The target was an SMI1/KNR4 family protein from Hymenobacter.

Target sequence: MNATQQIIQALLTDLVAERPGYYLICPASEQALATFEQRAAAQGVPAEVTQQLVDFYEVANAFSYEFCLGFFSCDDVLIFEWWPHKELWLSLGDMDVIRWSAGKFCMGDASNVSYSAADEYATLLELLVGCSRYIKEMEATEPEEGNDV

Starting minibinder sequence: PSEEMKKVAEEYRELFREELADNPDAVAIGEEAVDRILNGEDAADVVPEIIEKYAKQGKMTSKLLHLLVEMLREYVIVRNQ

This is the structural model for those sequences.
């Protein structure tokens, strides 16, 4: 496990520890990874982007967390269906969509299509750190479930 | 579109009507996507365009978004068979 993967594992482990027993961190199988790599190569996805995603999937495949994160399995056919628009769709939460688009990793709210520079990241790791921070801030301001509105 | 693709699109028309019955605007958006696919447009072009168009108007909802994405998934599965 490389240094980036160790950081990802620590980040996700810390996140799921807030809700013990509800979420899993499971690596992708070798077959699922091979399928992803074959599709990425066939589409001409930049190798740097493919490697960052492989590093993530080797830590956590199909990772989900509450209503915010719903990463597709790396062998999900949907990831590459947006490639004619030069996008990869990586996660669909309730309204939050994580993509690789225009050379950046992005988190967007489908109720508001604006992709501000604050929601764009040069690397997948930076996006994951940003998502974790955002989720923790949300959880700190929504202390008691039934008071959500 | 193939007969199987037409079947998928019509099945989703009914799903949009059933699942989104409380939100007529959302039903109409789902039916717009179905009509474009039945008129010969590729679902892989239609679904992203519909999502972007109606998200900009504040008309995208969670149920509508997930149904559109699942319709595209079914289209891809059928196409790849």
């Amino acid at each position: 496990m490389n240094a980036t993967q160790q950081i990802i594992q620590a980040l996700l482990t810390d996140l799921v520890a807030e809700r013990p027993g509800y979420y899993l961190i499971c690596p992708a199988s070798e077959q699922a990874l091979a399928t992803f790599e074959q599709r990425a190569a066939a589409q001409g996805v930049p190798a740097e982007v493919t490697q960052q995603l492989v590093d993530f999937y080797e830590v956590a495949n199909a990772f989900s967390y509450e209503f915010c994160l719903g990463f597709f399995s790396c062998d999900d056919v949907l990831i590459f269906e947006w490639w004619p628009h030069k996008e990869l769709w990586l996660s669909l939460g309730d309204m939050d969509v994580i993509r690789w688009s225009a050379g950046k990793f992005c988190m967007g709210d489908a109720s508001n299509v604006s992709y501000s520079a604050a929601d764009e990241y040069a690397t997948l790791l930076e996006l994951l750190v940003g998502c974790s921070r955002y989720i923790k801030e949300m959880e700190a301001t929504e202390p008691e479930e039934g008071n959500d509105v | 579109p193939s007969e199987e693709m037409k079947k998928v699109a019509e099945e989703y028309r009914e799903l949009f009507r059933e699942e989104l019955a409380d939100n007529p605007d959302a039903v109409a958006i789902g039916e717009e996507a179905v009509d474009r696919i039945l008129n010969g447009e590729d679902a892989a072009d239609v679904v992203p365009e519909i999502i972007e168009k109606y998200a900009k108007q504040g008309k995208m909802t969670s149920k509508l978004l997930h149904l559109l994405v699942e319709m595209l998934r079914e289209y891809v599965i059928v196409r790849n068979q």

All structures and outcomes described here were computational predictions, and none came from an experiment.

Step 1 combined the binder mutations A44V, P48V and V69K, and was predicted to be strongly deleterious. In the starting design, A44 lay at the edge of target E81 and H85, P48 rested on target W82, and V69 contacted target L92. The variant could not be docked with confidence. Placing a charged lysine against a leucine was a plausible cause, although the three effects could not be separated.

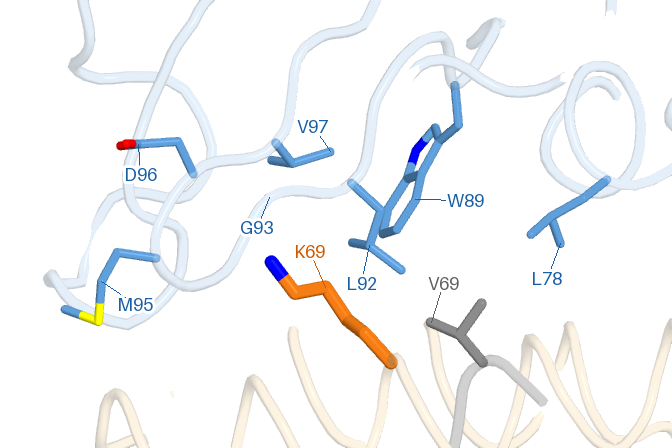
V69K near target L78, W89, L92 and M95, with the old side chain in gray, the new one in orange and target residues in blue. Here and below, any dashes link polar atoms that lie close in one sampled model; the discussion ignores those that don't recur across predictions.

In step 2, R73F alone was far inferior to the parent sequence by the score. R73, in binder helix 4, had formed a salt bridge with target D76 while lying against target L78. Phenylalanine could offer nonpolar surface but no positive charge, and no reliable complex emerged, suggesting that the charge pairing helped to anchor the binder.

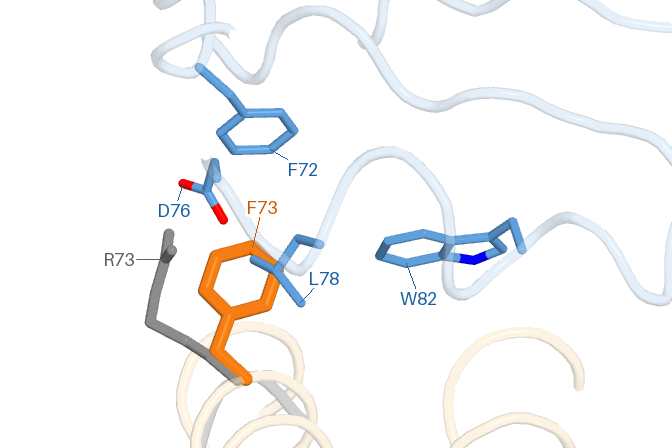
R73F overlaid on the parent complex, with target F72, D76, L78 and W82.

Step 3 introduced S62K, R73M and V76N, which together were predicted to be highly deleterious. Binder S62 had hydrogen-bonded to both the side chain and backbone of target D94, and binder V76 had contacted target V77 and E81. The placement of the variant was uncertain. Methionine again removed the charge facing target D76, which may have been enough, so the other mutations could not be judged individually.

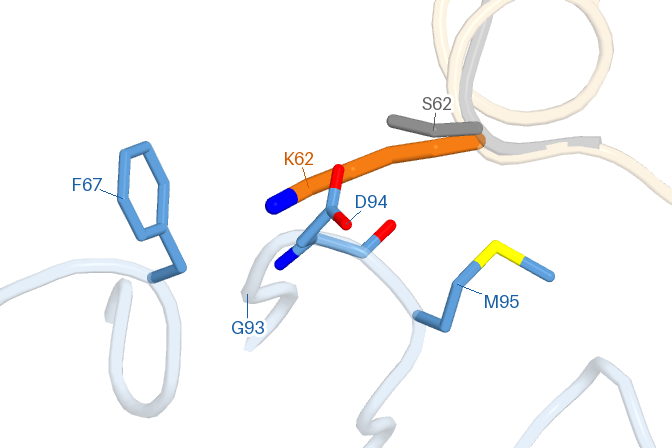
S62K overlaid on the parent complex, with target G93, D94 and M95.

M5Q, D42N and L72F, tested in step 4, were superior by the score and were all carried into the new parent sequence. Binder positions 5 and 42 made no persistent target contact before or after. At position 72 in helix 4, phenylalanine kept the leucine's contacts with target L78 and W82 and also reached E81. In binder helix 3, the A44 backbone gained a hydrogen bond to target W82, and I51 and E52 met target Y115, although S62 lost its bond to the target D94 side chain. Fuller packing by the aromatic ring was a likely contributor, but L72F was not tested alone.

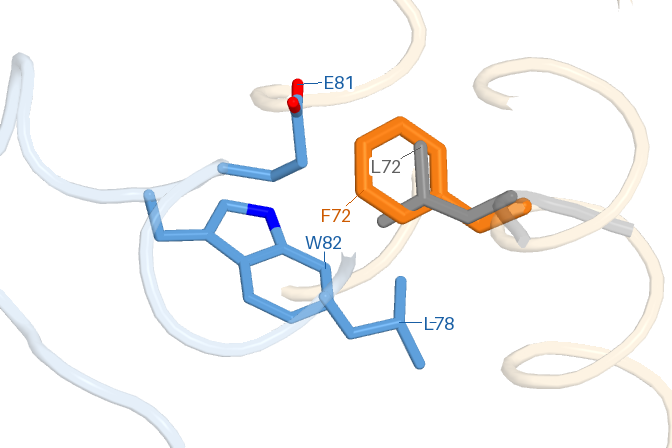
L72F with target L78, E81 and W82.

For step 5, the combination of I51M, L65H and V69F was predicted to be severely deleterious. All three positions had made hydrophobic contacts: I51 with target W89 and Y115, L65 with target L92 and M95, and V69 with target L92. No dependable binding mode was found. A polar histidine and a bulky ring may have been hard to accommodate together around target L92.

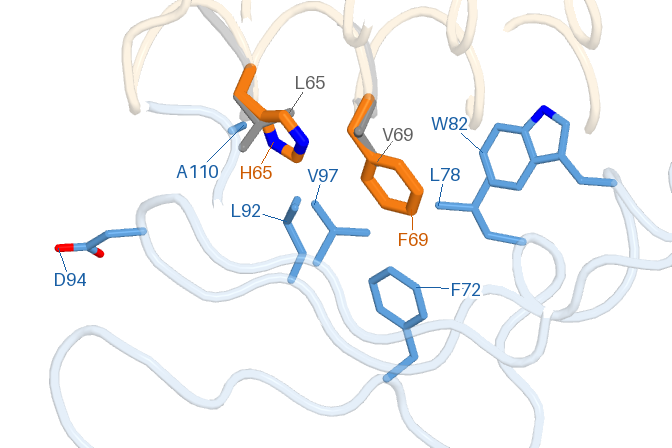
L65H and V69F overlaid on the parent complex, with target W82, L92, V97 and A110.

Step 6 made I51L, M60E and R73K, and the variant was far inferior by the score. The binder adopted a different pose, with L51 against target I7 and K73 beside target L11 and V129, forming a salt bridge with D14. The loop residue M60 had covered target M95 and A110, whereas E60 only grazed target Q6. Retaining a positive charge at position 73 was thus insufficient in this combination, perhaps because glutamate was ill suited to the nonpolar patch that M60 had occupied.

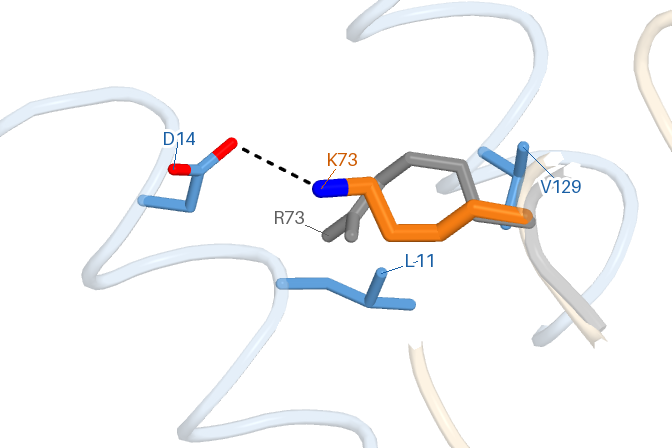
R73K with target L11, D14 and V129, the previous binder overlaid on the new pose.

The single mutation P48L, in step 7, was predicted to be beneficial and joined the parent sequence. Within binder helix 3, proline had contacted only target W82, whereas leucine reached W82, H85 and W89. Binder V47 also came against target W82, while I51 gave up its contact with target W89. The longer aliphatic side chain probably covered this aromatic cluster more fully, and replacing proline may also have favored the helix.

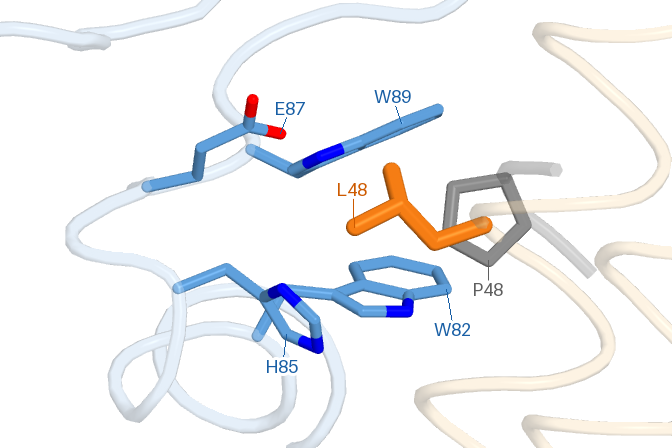
P48L with target W82, H85, E87 and W89.

Step 8 brought together A55L, K56E and R73H, with a strongly deleterious predicted effect. Binder A55 had fitted against target A110 and Y115, but leucine kept only A110. Position 56 remained peripheral, near target V113. H73 hydrogen-bonded to target D76, in place of arginine's salt bridge and its contact with target L78. Binder L48 also lost target W89, and M60 lost target M95 and A110. Crowding at position 55 and the weaker pairing at position 73 could both have contributed.

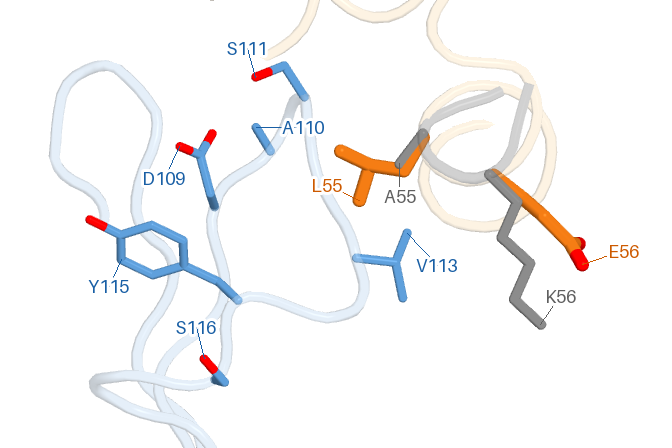
A55L and K56E with target A110, V113, Y115 and S116.

In step 9, D45S, V69F and R79M were inferior to the parent sequence by the score. Serine preserved the hydrogen bond from binder position 45 to target H85. F69 extended beyond target L92 to target F72, W82 and W89, while M79 lost arginine's salt bridge with target E81. The added aromatic contacts brought no net gain, either because the lost charge pair outweighed them or because the ring fitted poorly.

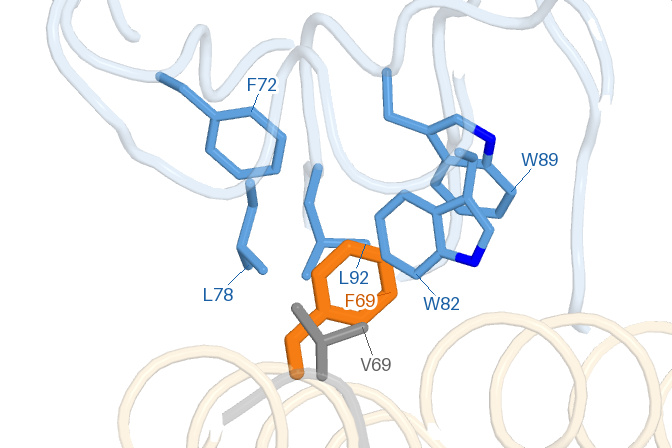
V69F with target F72, L78, W82, W89 and L92.

Q57Y, L65H and R73F made up step 10 and were predicted to be highly deleterious. Binder Q57 had only skirted target V113, but L65 had lain on target L92 and M95, and R73 had paired with target D76. The model gave no trustworthy arrangement of the two chains. R73F had done the same alone in an earlier background, so little could be inferred about the other two mutations.

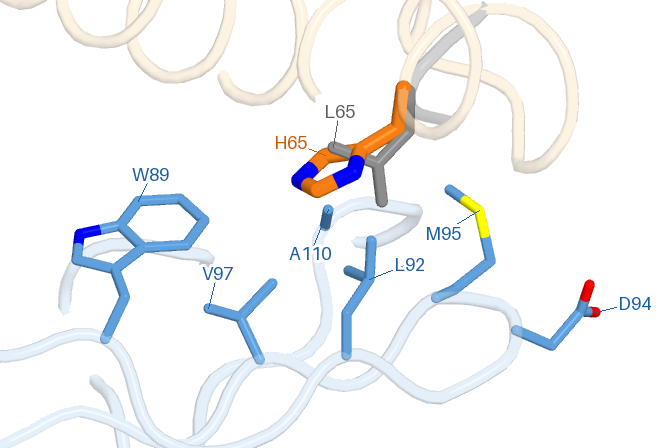
L65H overlaid on the parent complex, with target W89, L92, M95, V97 and A110.

Step 11 tested H66K, which was inferior by the score. The histidine in binder helix 4 had rested on target L92 and hydrogen-bonded to the backbone of target G93 and D94. Lysine exchanged these interactions for packing and a salt bridge with D94. Binder A55, M60 and S62 also lost contact with target Y115, A110 and M95, respectively. An ion pair apparently could not replace the backbone hydrogen bonds that held this target loop in register.

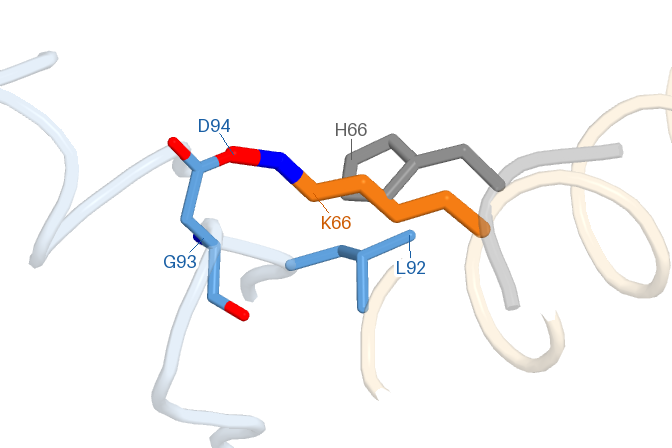
H66K with target L92, G93 and D94.

In step 12, N80I was predicted to be neutral and was not retained. Near the end of binder helix 4, asparagine had made only marginal contact with target V77, and isoleucine packed against it. This hydrophobic contact at the rim of the interface seemed to add little.

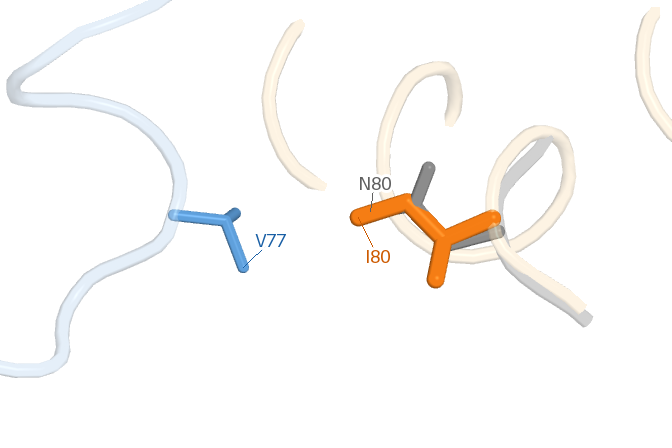
N80I with target V77.

The step 13 variant, carrying L48D, S62A and R79A, was far inferior by the score and could not be placed reliably on the target. Aspartate put a charge where leucine had covered target W82, H85 and W89. The alanines removed the hydroxyl that had bonded to target D94 and the charge that had paired with target E81. Each change was a plausible liability, and their shares remained unresolved.

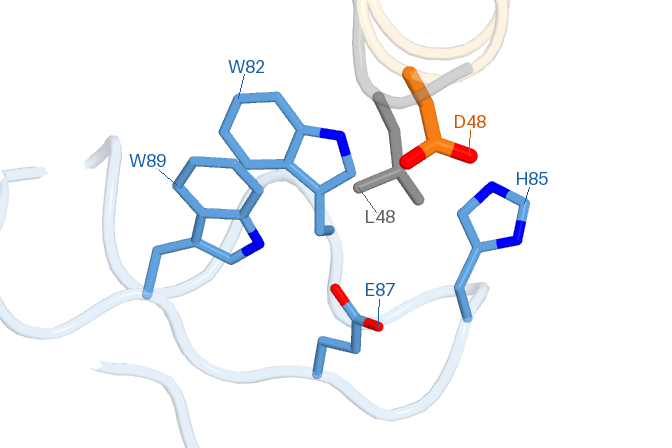
L48D with target W82, H85, E87 and W89.

Step 14 changed only binder position 72, through F72E, and was predicted to be deleterious. Glutamate still contacted target L78 and W82, but brought a negative charge close to target E81, against which the phenylalanine had packed. New contacts from binder A44 to target W82 and from V69 to target L78 did not compensate. Charge repulsion and the loss of nonpolar surface were the likely causes.

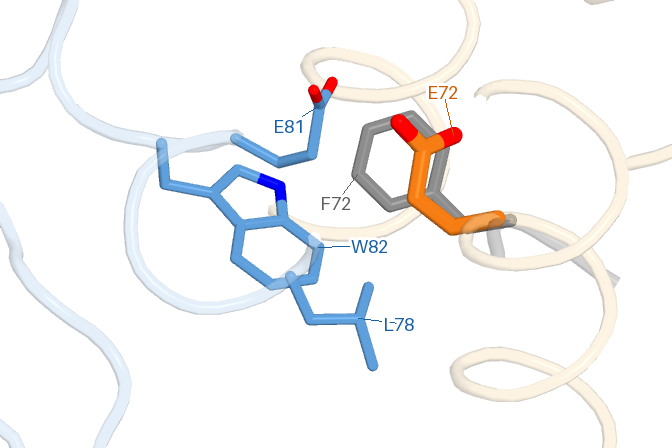
F72E with target L78, E81 and W82.

A55G, T61N and V69I, in step 15, were level with the parent sequence by the score and were not kept. Glycine loosened the contact with target A110 and lost Y115, position 61 stayed at the margin of target M95, and I69 contacted target L92 as valine had. Binder L65 gained target A110 while M60 lost it, and L48 lost target W89. These modest changes appeared to be tolerated or to offset one another.

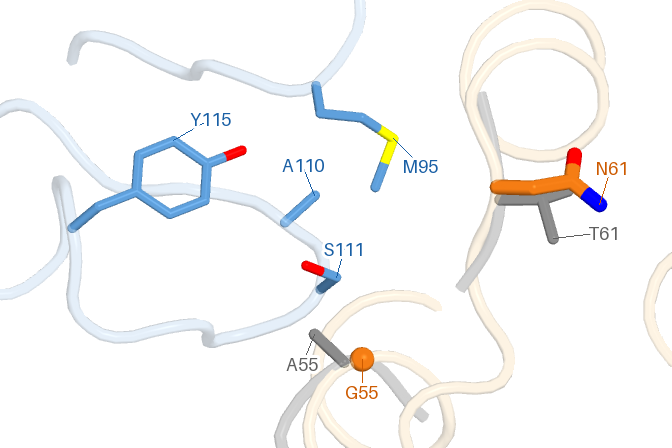
A55G and T61N with target M95, A110, S111 and Y115.

With H66F in step 16, the predicted effect was deleterious. Phenylalanine lacked the ring nitrogens that had allowed histidine to bond to the backbone of target G93 and D94, and it held no stable target contact. Binder S62 also lost its bond to the target D94 backbone, L65 lost target M95, and A55 lost target Y115. Together with H66K, this suggested that the site needed histidine's combination of shape and hydrogen bonding.

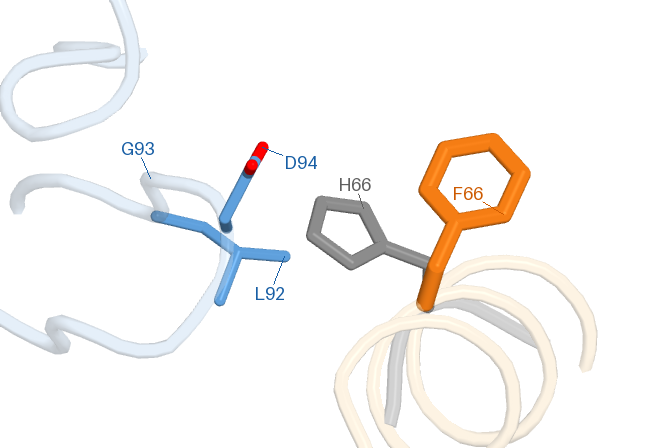
H66F with target L92, G93 and D94.

Step 17 introduced A55S, a mutation predicted to be neutral, and the parent sequence was unchanged. Serine stayed against target A110 and added a hydrogen bond to its backbone, but no longer contacted target Y115. Binder M60 also lost target A110. The new bond may have roughly balanced the lost packing.

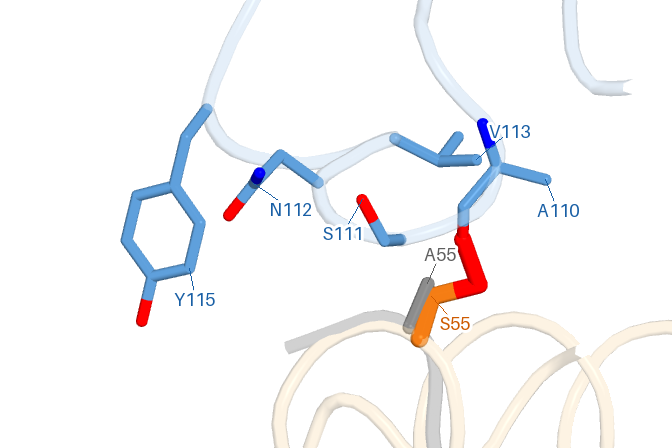
A55S with target A110, S111 and Y115.

In step 18, A55V, T61Y and L65F were far inferior by the score. V55 contacted target D109 and S111 instead of A110 and Y115, and binder M60 lost target A110. Y61 remained at the fringe of target M95, while F65 kept target L92 and M95 and added V97. As with A55L, a larger side chain at position 55 may have disturbed a close fit, although neither mutation was tested alone.

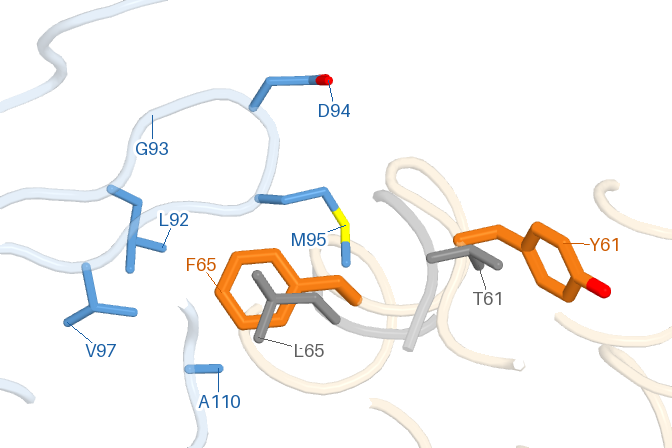
L65F and T61Y with target L92, M95, V97 and A110.

The best design overall was that of step 7, carrying M5Q, D42N, P48L and L72F. It was far superior to the starting design by the score, and its interface was predicted with confidence.

Final sequence: PSEEQKKVAEEYRELFREELADNPDAVAIGEEAVDRILNGENAADVVLEIIEKYAKQGKMTSKLLHLLVEMFREYVIVRNQ

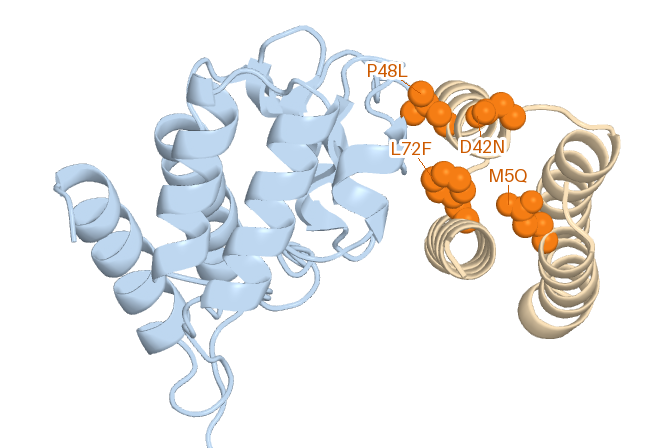
The whole final complex, with the target in pale blue, the binder in pale orange and side chains that differ from the start as orange spheres.

For this target, the predictions favored a hydrophobic face formed by binder helices 3 and 4 and the loop between them. They preferred leucine to proline at position 48, against target W82, H85 and W89, and a large nonpolar residue such as phenylalanine at position 72, against target L78, E81 and W82. Binder I51, M60, L65 and V69 completed this face over target Y115, A110, M95 and L92, though they were varied only in combinations. Position 55 appeared to suit a small residue: alanine, serine or glycine.

Among the polar contacts, the predictions most clearly supported binder H66, bonded to the backbone of target G93 and D94, and R73, paired with target D76. The hydrogen bonds of S62 to target D94 and the salt bridge of R79 to target E81 also appeared worth keeping, on less direct evidence. The predictions argued against replacing H66 or R73, placing an acidic side chain beside target E81, introducing charges into the hydrophobic face, or adding bulk at position 55. Extra contacts at the rim, as at position 80, brought no predicted gain in binding.